Q: How does a binder grip a surface that mixes acidic and basic side chains, exposed backbone and small nonpolar patches?

A: It must repay the cost of displacing water by pairing polar groups and fitting nonpolar ones closely. Here the surface belongs to a bacterial pyridoxamine 5'-phosphate oxidase N-terminal domain-containing protein, and the binder is a nanobody. All structures and binding changes are computed predictions, not measurements.

Q: The target sequence is: MQALNQEVIEAWENREGAIVLTTISPEGIPNAIYAGCVYLHENKQIVVADNYFNKTKQNIENGSKGSILFLTKERKSYQLKGTFSYHHQGPLYEEMKRINPPQHPGHAAVALHIEEVYKGAERLN

The starting nanobody is: QVQLVESGGGVVQTGDSLMLSCTVSGHTSSTGAVGWFRQTPRKQREFVAAISRTGTSTIYGNSVKGRFTVSRDNAKNMVYLRMNSLKPEDTAVYFCAVNLMGSLNIEDFLRSKYWGQGTQVTVSS

Co-folded model of the target and the binder:
Amino acid sequence: MQALNQEVIEAWENREGAIVLTTISPEGIPNAIYAGCVYLHENKQIVVADNYFNKTKQNIENGSKGSILFLTKERKSYQLKGTFSYHHQGPLYEEMKRINPPQHPGHAAVALHIEEVYKGAERLN
Amino acid sequence: QVQLVESGGGVVQTGDSLMLSCTVSGHTSSTGAVGWFRQTPRKQREFVAAISRTGTSTIYGNSVKGRFTVSRDNAKNMVYLRMNSLKPEDTAVYFCAVNLMGSLNIEDFLRSKYWGQGTQVTVSS
Repeated sequence: MQALNQEVIEAWENREGAIVLTTISPEGIPNAIYAGCVYLHENKQIVVADNYFNKTKQNIENGSKGSILFLTKERKSYQLKGTFSYHHQGPLYEEMKRINPPQHPGHAAVALHIEEVYKGAERLN
Repeated sequence: QVQLVESGGGVVQTGDSLMLSCTVSGHTSSTGAVGWFRQTPRKQREFVAAISRTGTSTIYGNSVKGRFTVSRDNAKNMVYLRMNSLKPEDTAVYFCAVNLMGSLNIEDFLRSKYWGQGTQVTVSS
């Protein structure tokens, strides 16, 4: 897995508000949630804390691909697409627990393994 | 874990300059976005300035914009707050915080568990 290019890293750091995490059920029905407890791990993958997932967790456990959509303070839209892994323990889980606010349960760390990067309609990779 | 130590506080006259330092250390040696906050007795902690992990983006509170400059030296794990044209209203305990989620959103700093102990700045008339 390769590190994100500098433009995408800077866009991530300039994001405004919560990100949108999108998954899809086996039947093809999408689910989208706002997530605020997120971080970039080693400049390579986005980790989202599973504090209160429901349908999103079910979709991920069923092998969903998905995306993270975010908006920068300059109103530029970025979308990161790929596959997920779900971690109840191990290095990503432990890092999530160190970062996640203490009032949130932090049931698991969900990693998006980024395959495609978009700025608006333009693919960057 | 991540530890933060502020230094450089002191007593100065109205109109003087002062530079505060925040040393950021930790297990991974990675630094996140860093923010400066200040607090007087009986008031809520006020946002002062923040700088992104890479140092490419900064934001300032309205009361300090144009007078204060935040910068960082990642080789030394240091973040600086240069305070010019100090006023009695700038008298406060100044804290640094690190936001490992990597955004400049003030709420993400306020929810962070990683804060320094503070350094006193006193500006005399």

How are the swaps compared?

A: Each step alters the parent, the best design so far, and is ranked against it. Numbering runs sequentially along each chain, without an antibody scheme, and swaps are always in the binder.

Q: Start in CDR3, with S to R at position 103, N to T at 105 and Y to D at 114.

A: This ranks far lower, with no reliable pose. In the parent, S103 grazes target E13 and R15, N105 hydrogen-bonds to target K73, and Y114 bonds to the backbone of target R98. The shorter T and D may not reach those partners.

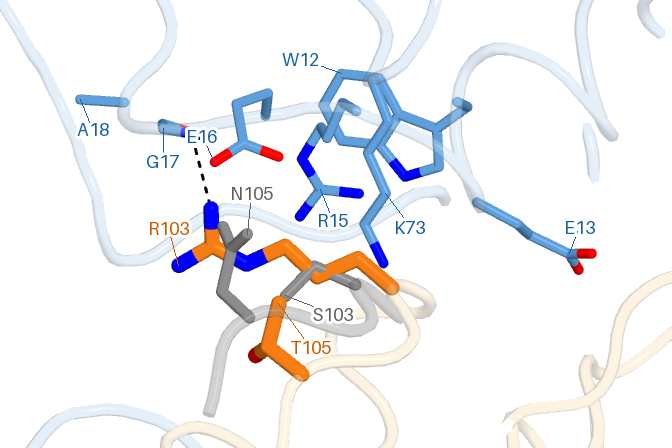
S to R at 103 and N to T at 105 near target E13, R15 and K73, with old side chains gray, new ones orange and target residues blue. Only one of the repeated predictions is pictured each time, with dashes for its possible hydrogen bonds; some don't hold up in repeat predictions, and the text doesn't count them.

Q: What about S to F at position 52 and R to Y at 53 in CDR2, with G to Y at 102 in CDR3?

A: It also ranks much lower, and its placement is uncertain. The swaps remove R53's salt bridge to target E13 and hydrogen bond to target N43. They also put rings where tiny S52 and G102 skirt that glutamate, so crowding is plausible.

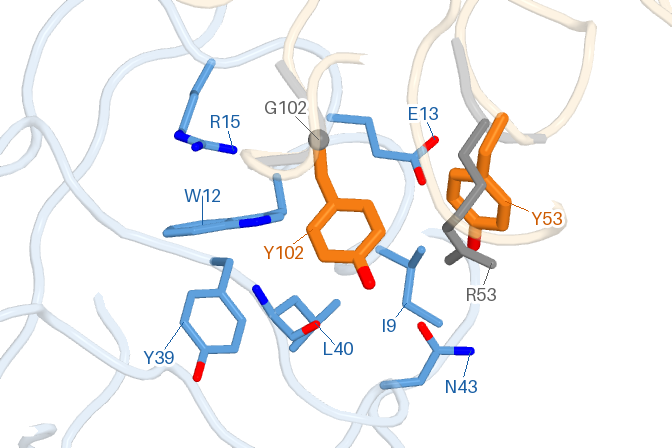
R to Y at 53 and G to Y at 102, overlaid on the parent's pose near target W12, E13 and N43.

Q: And G to I at position 102, N to H at 105 and K to E at 113, all in CDR3?

A: The design ranks far below the parent and has no dependable pose. K113 donates hydrogen bonds to the backbone of target K97 and R98, which a carboxylate cannot do. Bulk at 102 or disruption of N105's bond to target K73 could also contribute.

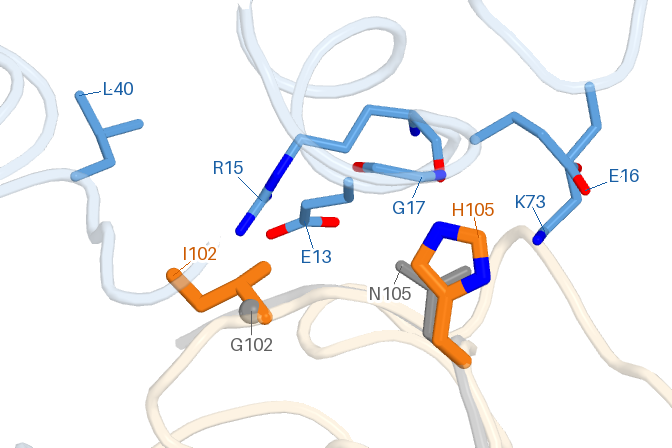
G to I at 102 and N to H at 105, overlaid on the parent's pose near target E13, R15 and K73.

Q: What does S to R at position 57 in CDR2 do, alongside M to F at 101 in CDR3?

A: The pair ranks higher and becomes the parent. R57 keeps serine's hydrogen bond to target N14, lies against that residue and reaches target E74 for a salt bridge. F101 retains the backbone bond to target R15 and the packing against target C37 and P101, while adding target I99. Its ring probably covers this nonpolar patch more fully. Binder R111 also gains a bond to the backbone of target G36. Neither swap can take sole credit.

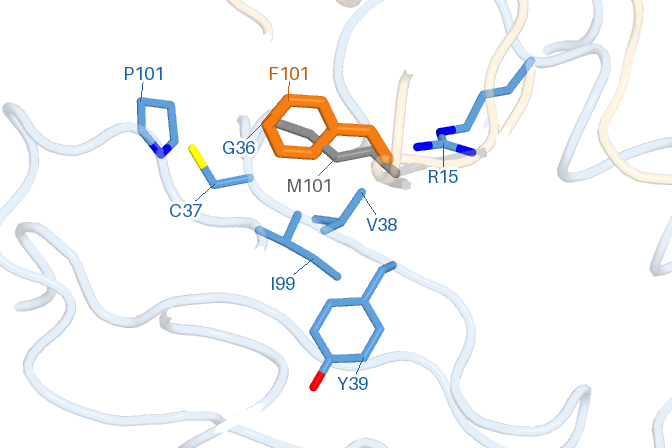
M to F at 101 among target R15, C37, I99 and P101.

Q: Take H to Q at position 27 in CDR1 and S to Y at 52 in CDR2.

A: That ranks far lower, without a trustworthy pose. The parent's H27 rests against target R98 and hydrogen-bonds to it, an arrangement glutamine may not reproduce. A ring at 52 again accompanies a steep drop, suggesting little room beside target E13.

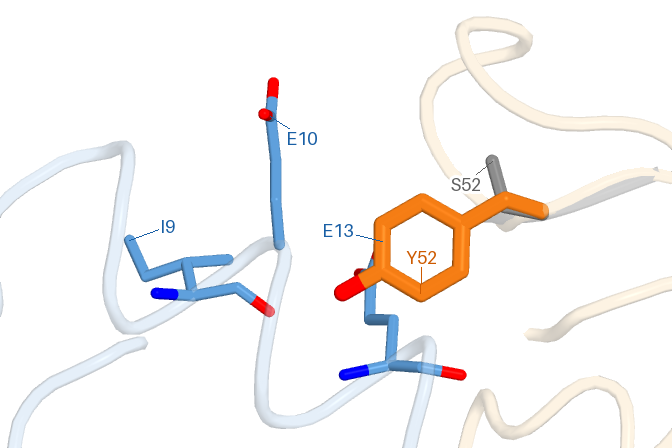
S to Y at 52, overlaid on the parent's pose near target I9, E10 and E13.

Q: How do R to N at position 57 and N to D at 105 fare?

A: Together they rank much lower. N57 only brushes target E10 and N14, and the salt bridge is gone. N105 bonds to target K73 and the backbone of target R15, whereas D105 scarcely meets target G17 and K73. Aspartate might seem suited to a lysine, but it lacks the amide's hydrogen-bond donor, which may matter here.

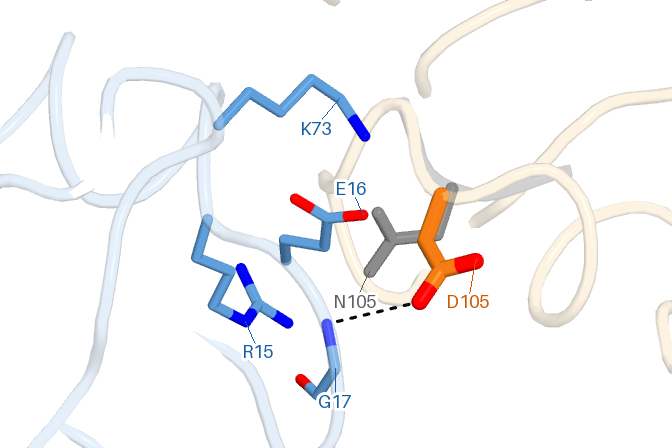
N to D at 105 beside target R15, G17 and K73.

Q: What follows from T to I at position 28 in CDR1 and T to K at 56 in CDR2?

A: The ranking is essentially unchanged, so the parent stays. Position 28 has no lasting target contact either way. K56 turns a glancing touch on target E10 into packing and a salt bridge, perhaps gaining little because both charges give up water.

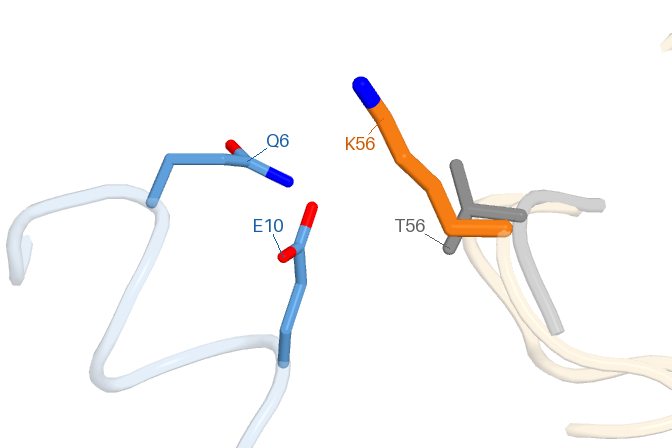
T to K at 56 near target Q6 and E10.

Q: Consider S to F at position 29 in CDR1 and K to R at 113 in CDR3.

A: This ranks higher, and both swaps carry forward. In the parent, K113 bonds to the backbone of target R98 and packs against target P102. R113 keeps these, leans on R98 and adds bonds to the backbone of target K97 and N100. Its broad guanidinium suits the carbonyls where a helix ends. Position 29 stays off the target, though an indirect effect is possible.

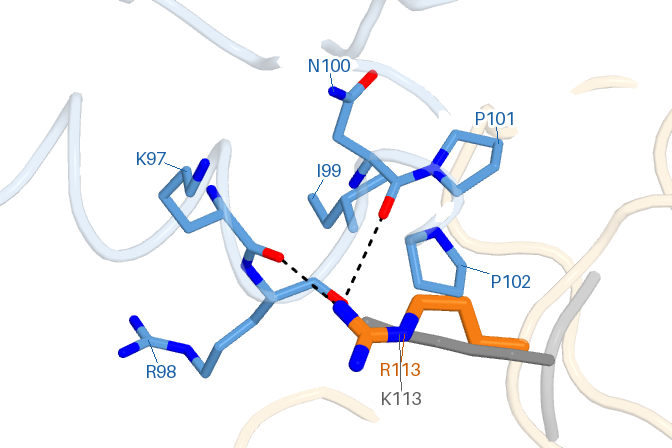
K to R at 113 beside target K97, R98, N100 and P102.

Q: Suppose three arginines change: R to G at position 53, R to N at 57 and R to S at 111.

A: The result ranks about level, and the parent is kept. The salt bridges to target E13 and E74 disappear, along with bonds to target N43 and to the backbone of target G36 and R98. Apparently compensating, binder S52, T54 and N57 form new hydrogen bonds to target E13, and N57 also bonds to the backbone of target E10. Asparagine at 57 is therefore tolerable in some settings.

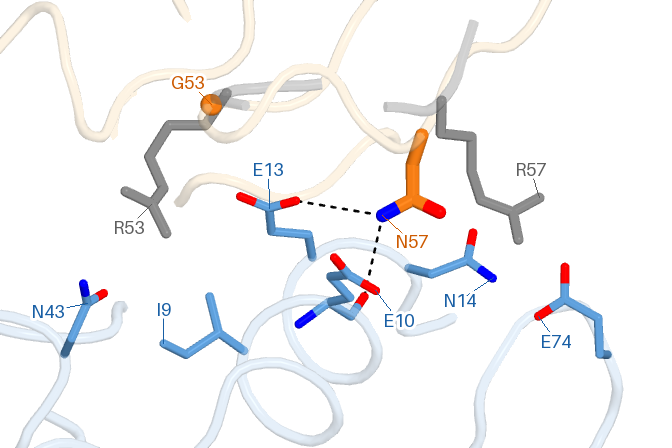
R to N at 57 and R to G at 53 near target E10, E13, N14 and E74.

Q: What about V to I at position 34 in CDR1, R to A at 53 and L to F at 100 in CDR3?

A: The trio ranks higher and is the new parent. A53 gives up the links to target E13 and N43, but binder S52 and the T54 backbone again bond to E13. A small residue at 53 may let the loop settle closer. F100 packs against target I99 as leucine does, perhaps more broadly, while position 34 makes no persistent contact.

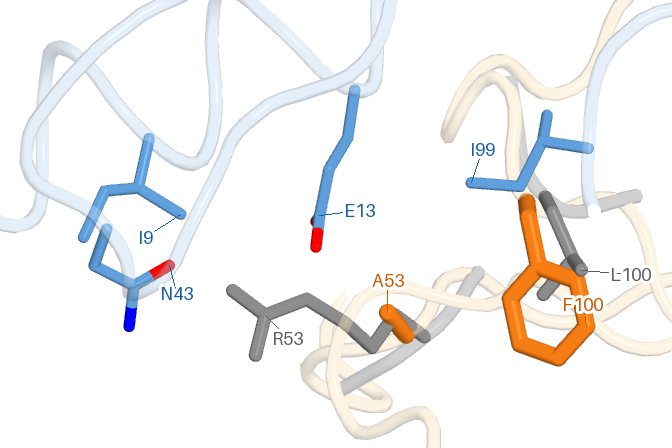
L to F at 100 and R to A at 53, with target I99, E13 and N43.

Q: And F to L at position 100 with L to G at 104, both in CDR3?

A: It ranks far lower. Position 100 still meets target I99, and 104 keeps its main-chain bond to target E13, so the contacts do not explain the drop. Glycine might loosen the loop, or the lost ring might matter.

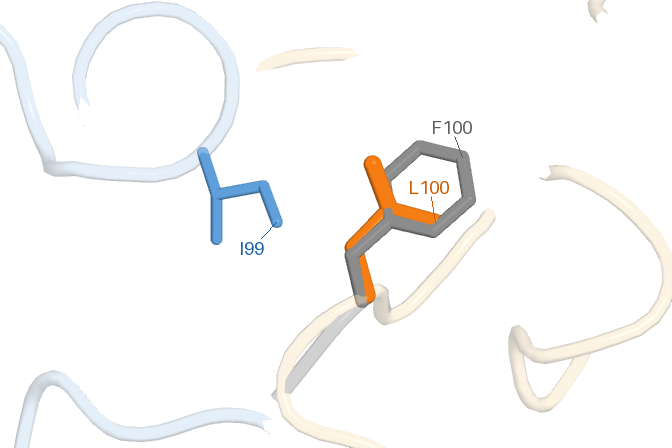
F to L at 100 beside target I99.

Q: How about F to I at position 101 and Y to S at 114?

A: The variant ranks much lower, and no pose is convincing. Branched isoleucine may cover target C37, I99 and P101 poorly. Serine is probably too short to copy Y114, which lies against target R98 and bonds to its backbone.

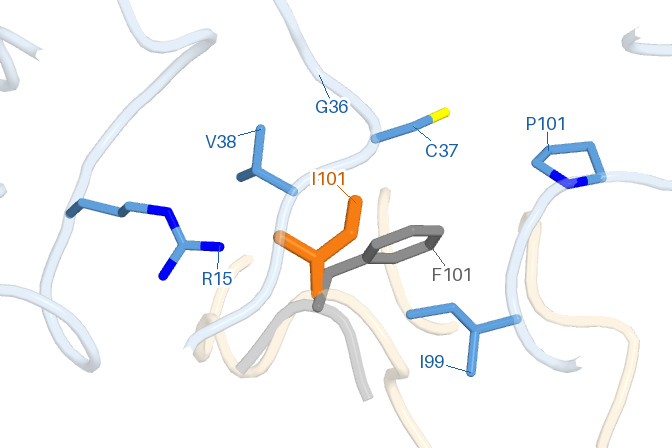
F to I at 101 among target C37, I99 and P101.

Q: What happens with F to H at position 101 and L to F at 104?

A: This too ranks far lower, with its pose unresolved. Histidine brings polar nitrogens to the nonpolar patch that F101 covers. A ring at 104 might disturb the main-chain bond to target E13.

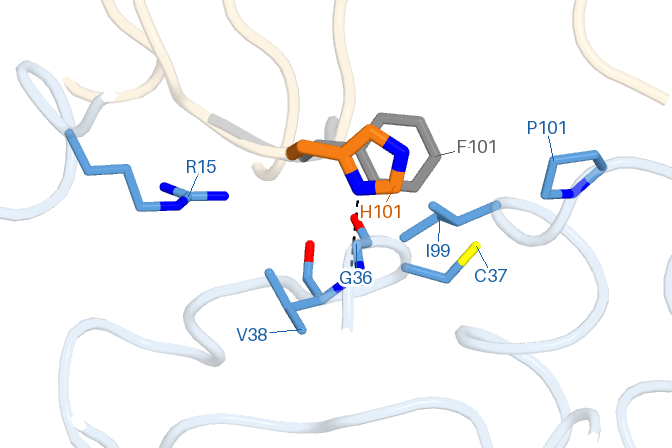
F to H at 101 among target C37, I99 and P101.

Q: Consider F to S at position 29, R to S at 57 and R to Y at 113.

A: The combination ranks far beneath the parent and cannot be placed reliably. Serine is too short for R57's bridge to target E74, and tyrosine cannot match R113's spread of bonds to the backbone of target K97, R98 and N100. F29 has no steady target contact to lose.

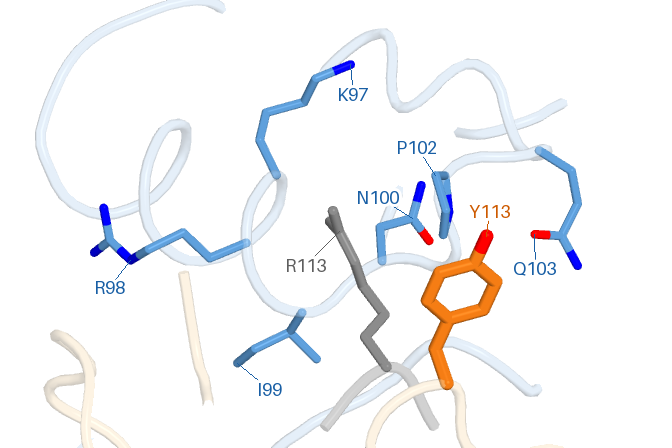
R to Y at 113, overlaid on the parent's pose near target K97, R98 and N100.

Q: And F to I at position 29 with F to Y at 100?

A: This ranks higher, and both swaps are kept. Y100 still packs against target I99, I29 stays off the target, and binder H27 gains packing against target R98. Position 29 may reshape CDR1, but the contacts leave the cause open.

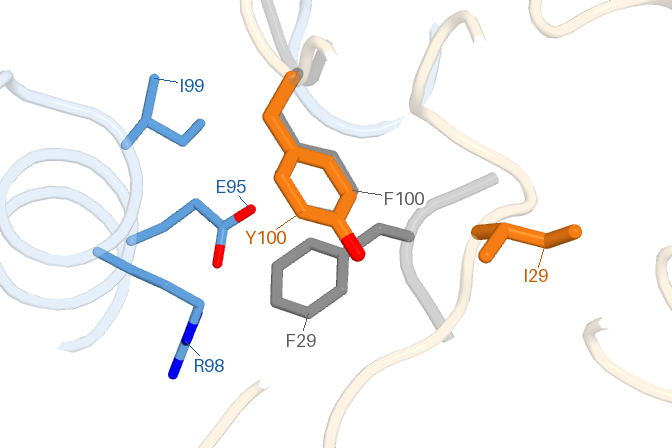
F to Y at 100 and F to I at 29, with target E95, R98 and I99.

Q: Which design is best overall?

A: That last one, which ranks far higher than the start and has a confidently predicted interface. It carries I29, I34, A53, R57, Y100, F101 and R113.

Its sequence is: QVQLVESGGGVVQTGDSLMLSCTVSGHTISTGAIGWFRQTPRKQREFVAAISATGTRTIYGNSVKGRFTVSRDNAKNMVYLRMNSLKPEDTAVYFCAVNYFGSLNIEDFLRSRYWGQGTQVTVSS

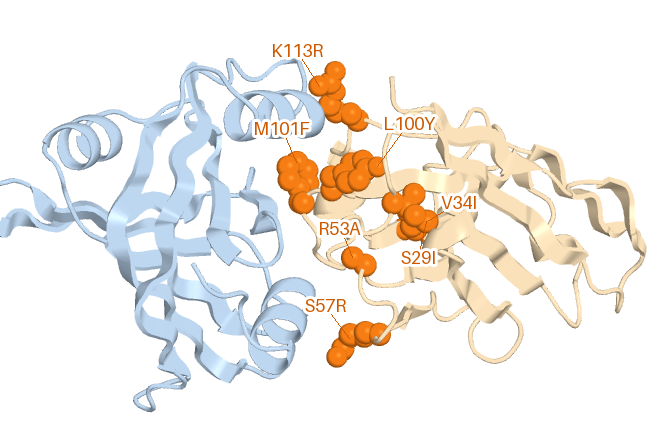
The final complex, with the target pale blue, the binder pale orange and side chains differing from the start as orange spheres.

Q: What does this target want from a binder?

A: Since swaps come in groups, each preference is an inference. In CDR3, the predictions favor F101 on target C37, I99 and P101, with an aromatic residue at 100 beside it. They favor R113 and Y114 bonding to the target backbone around R98, where binder H27 also packs, and the N105 amide linking target R15 and K73.

In CDR2, they favor small residues at 52 and 53, leaving binder S52 and T54 against target E13. R57 usefully reaches target N14 and E74, though it appears replaceable.

They disfavor bulk at binder positions 52 and 102, acids at 105, 113 and 114, and replacing F101 with I or H or L104 with G or F. An extra salt bridge need not improve predicted binding; close fit and hydrogen bonds to the target's backbone appear the better guides.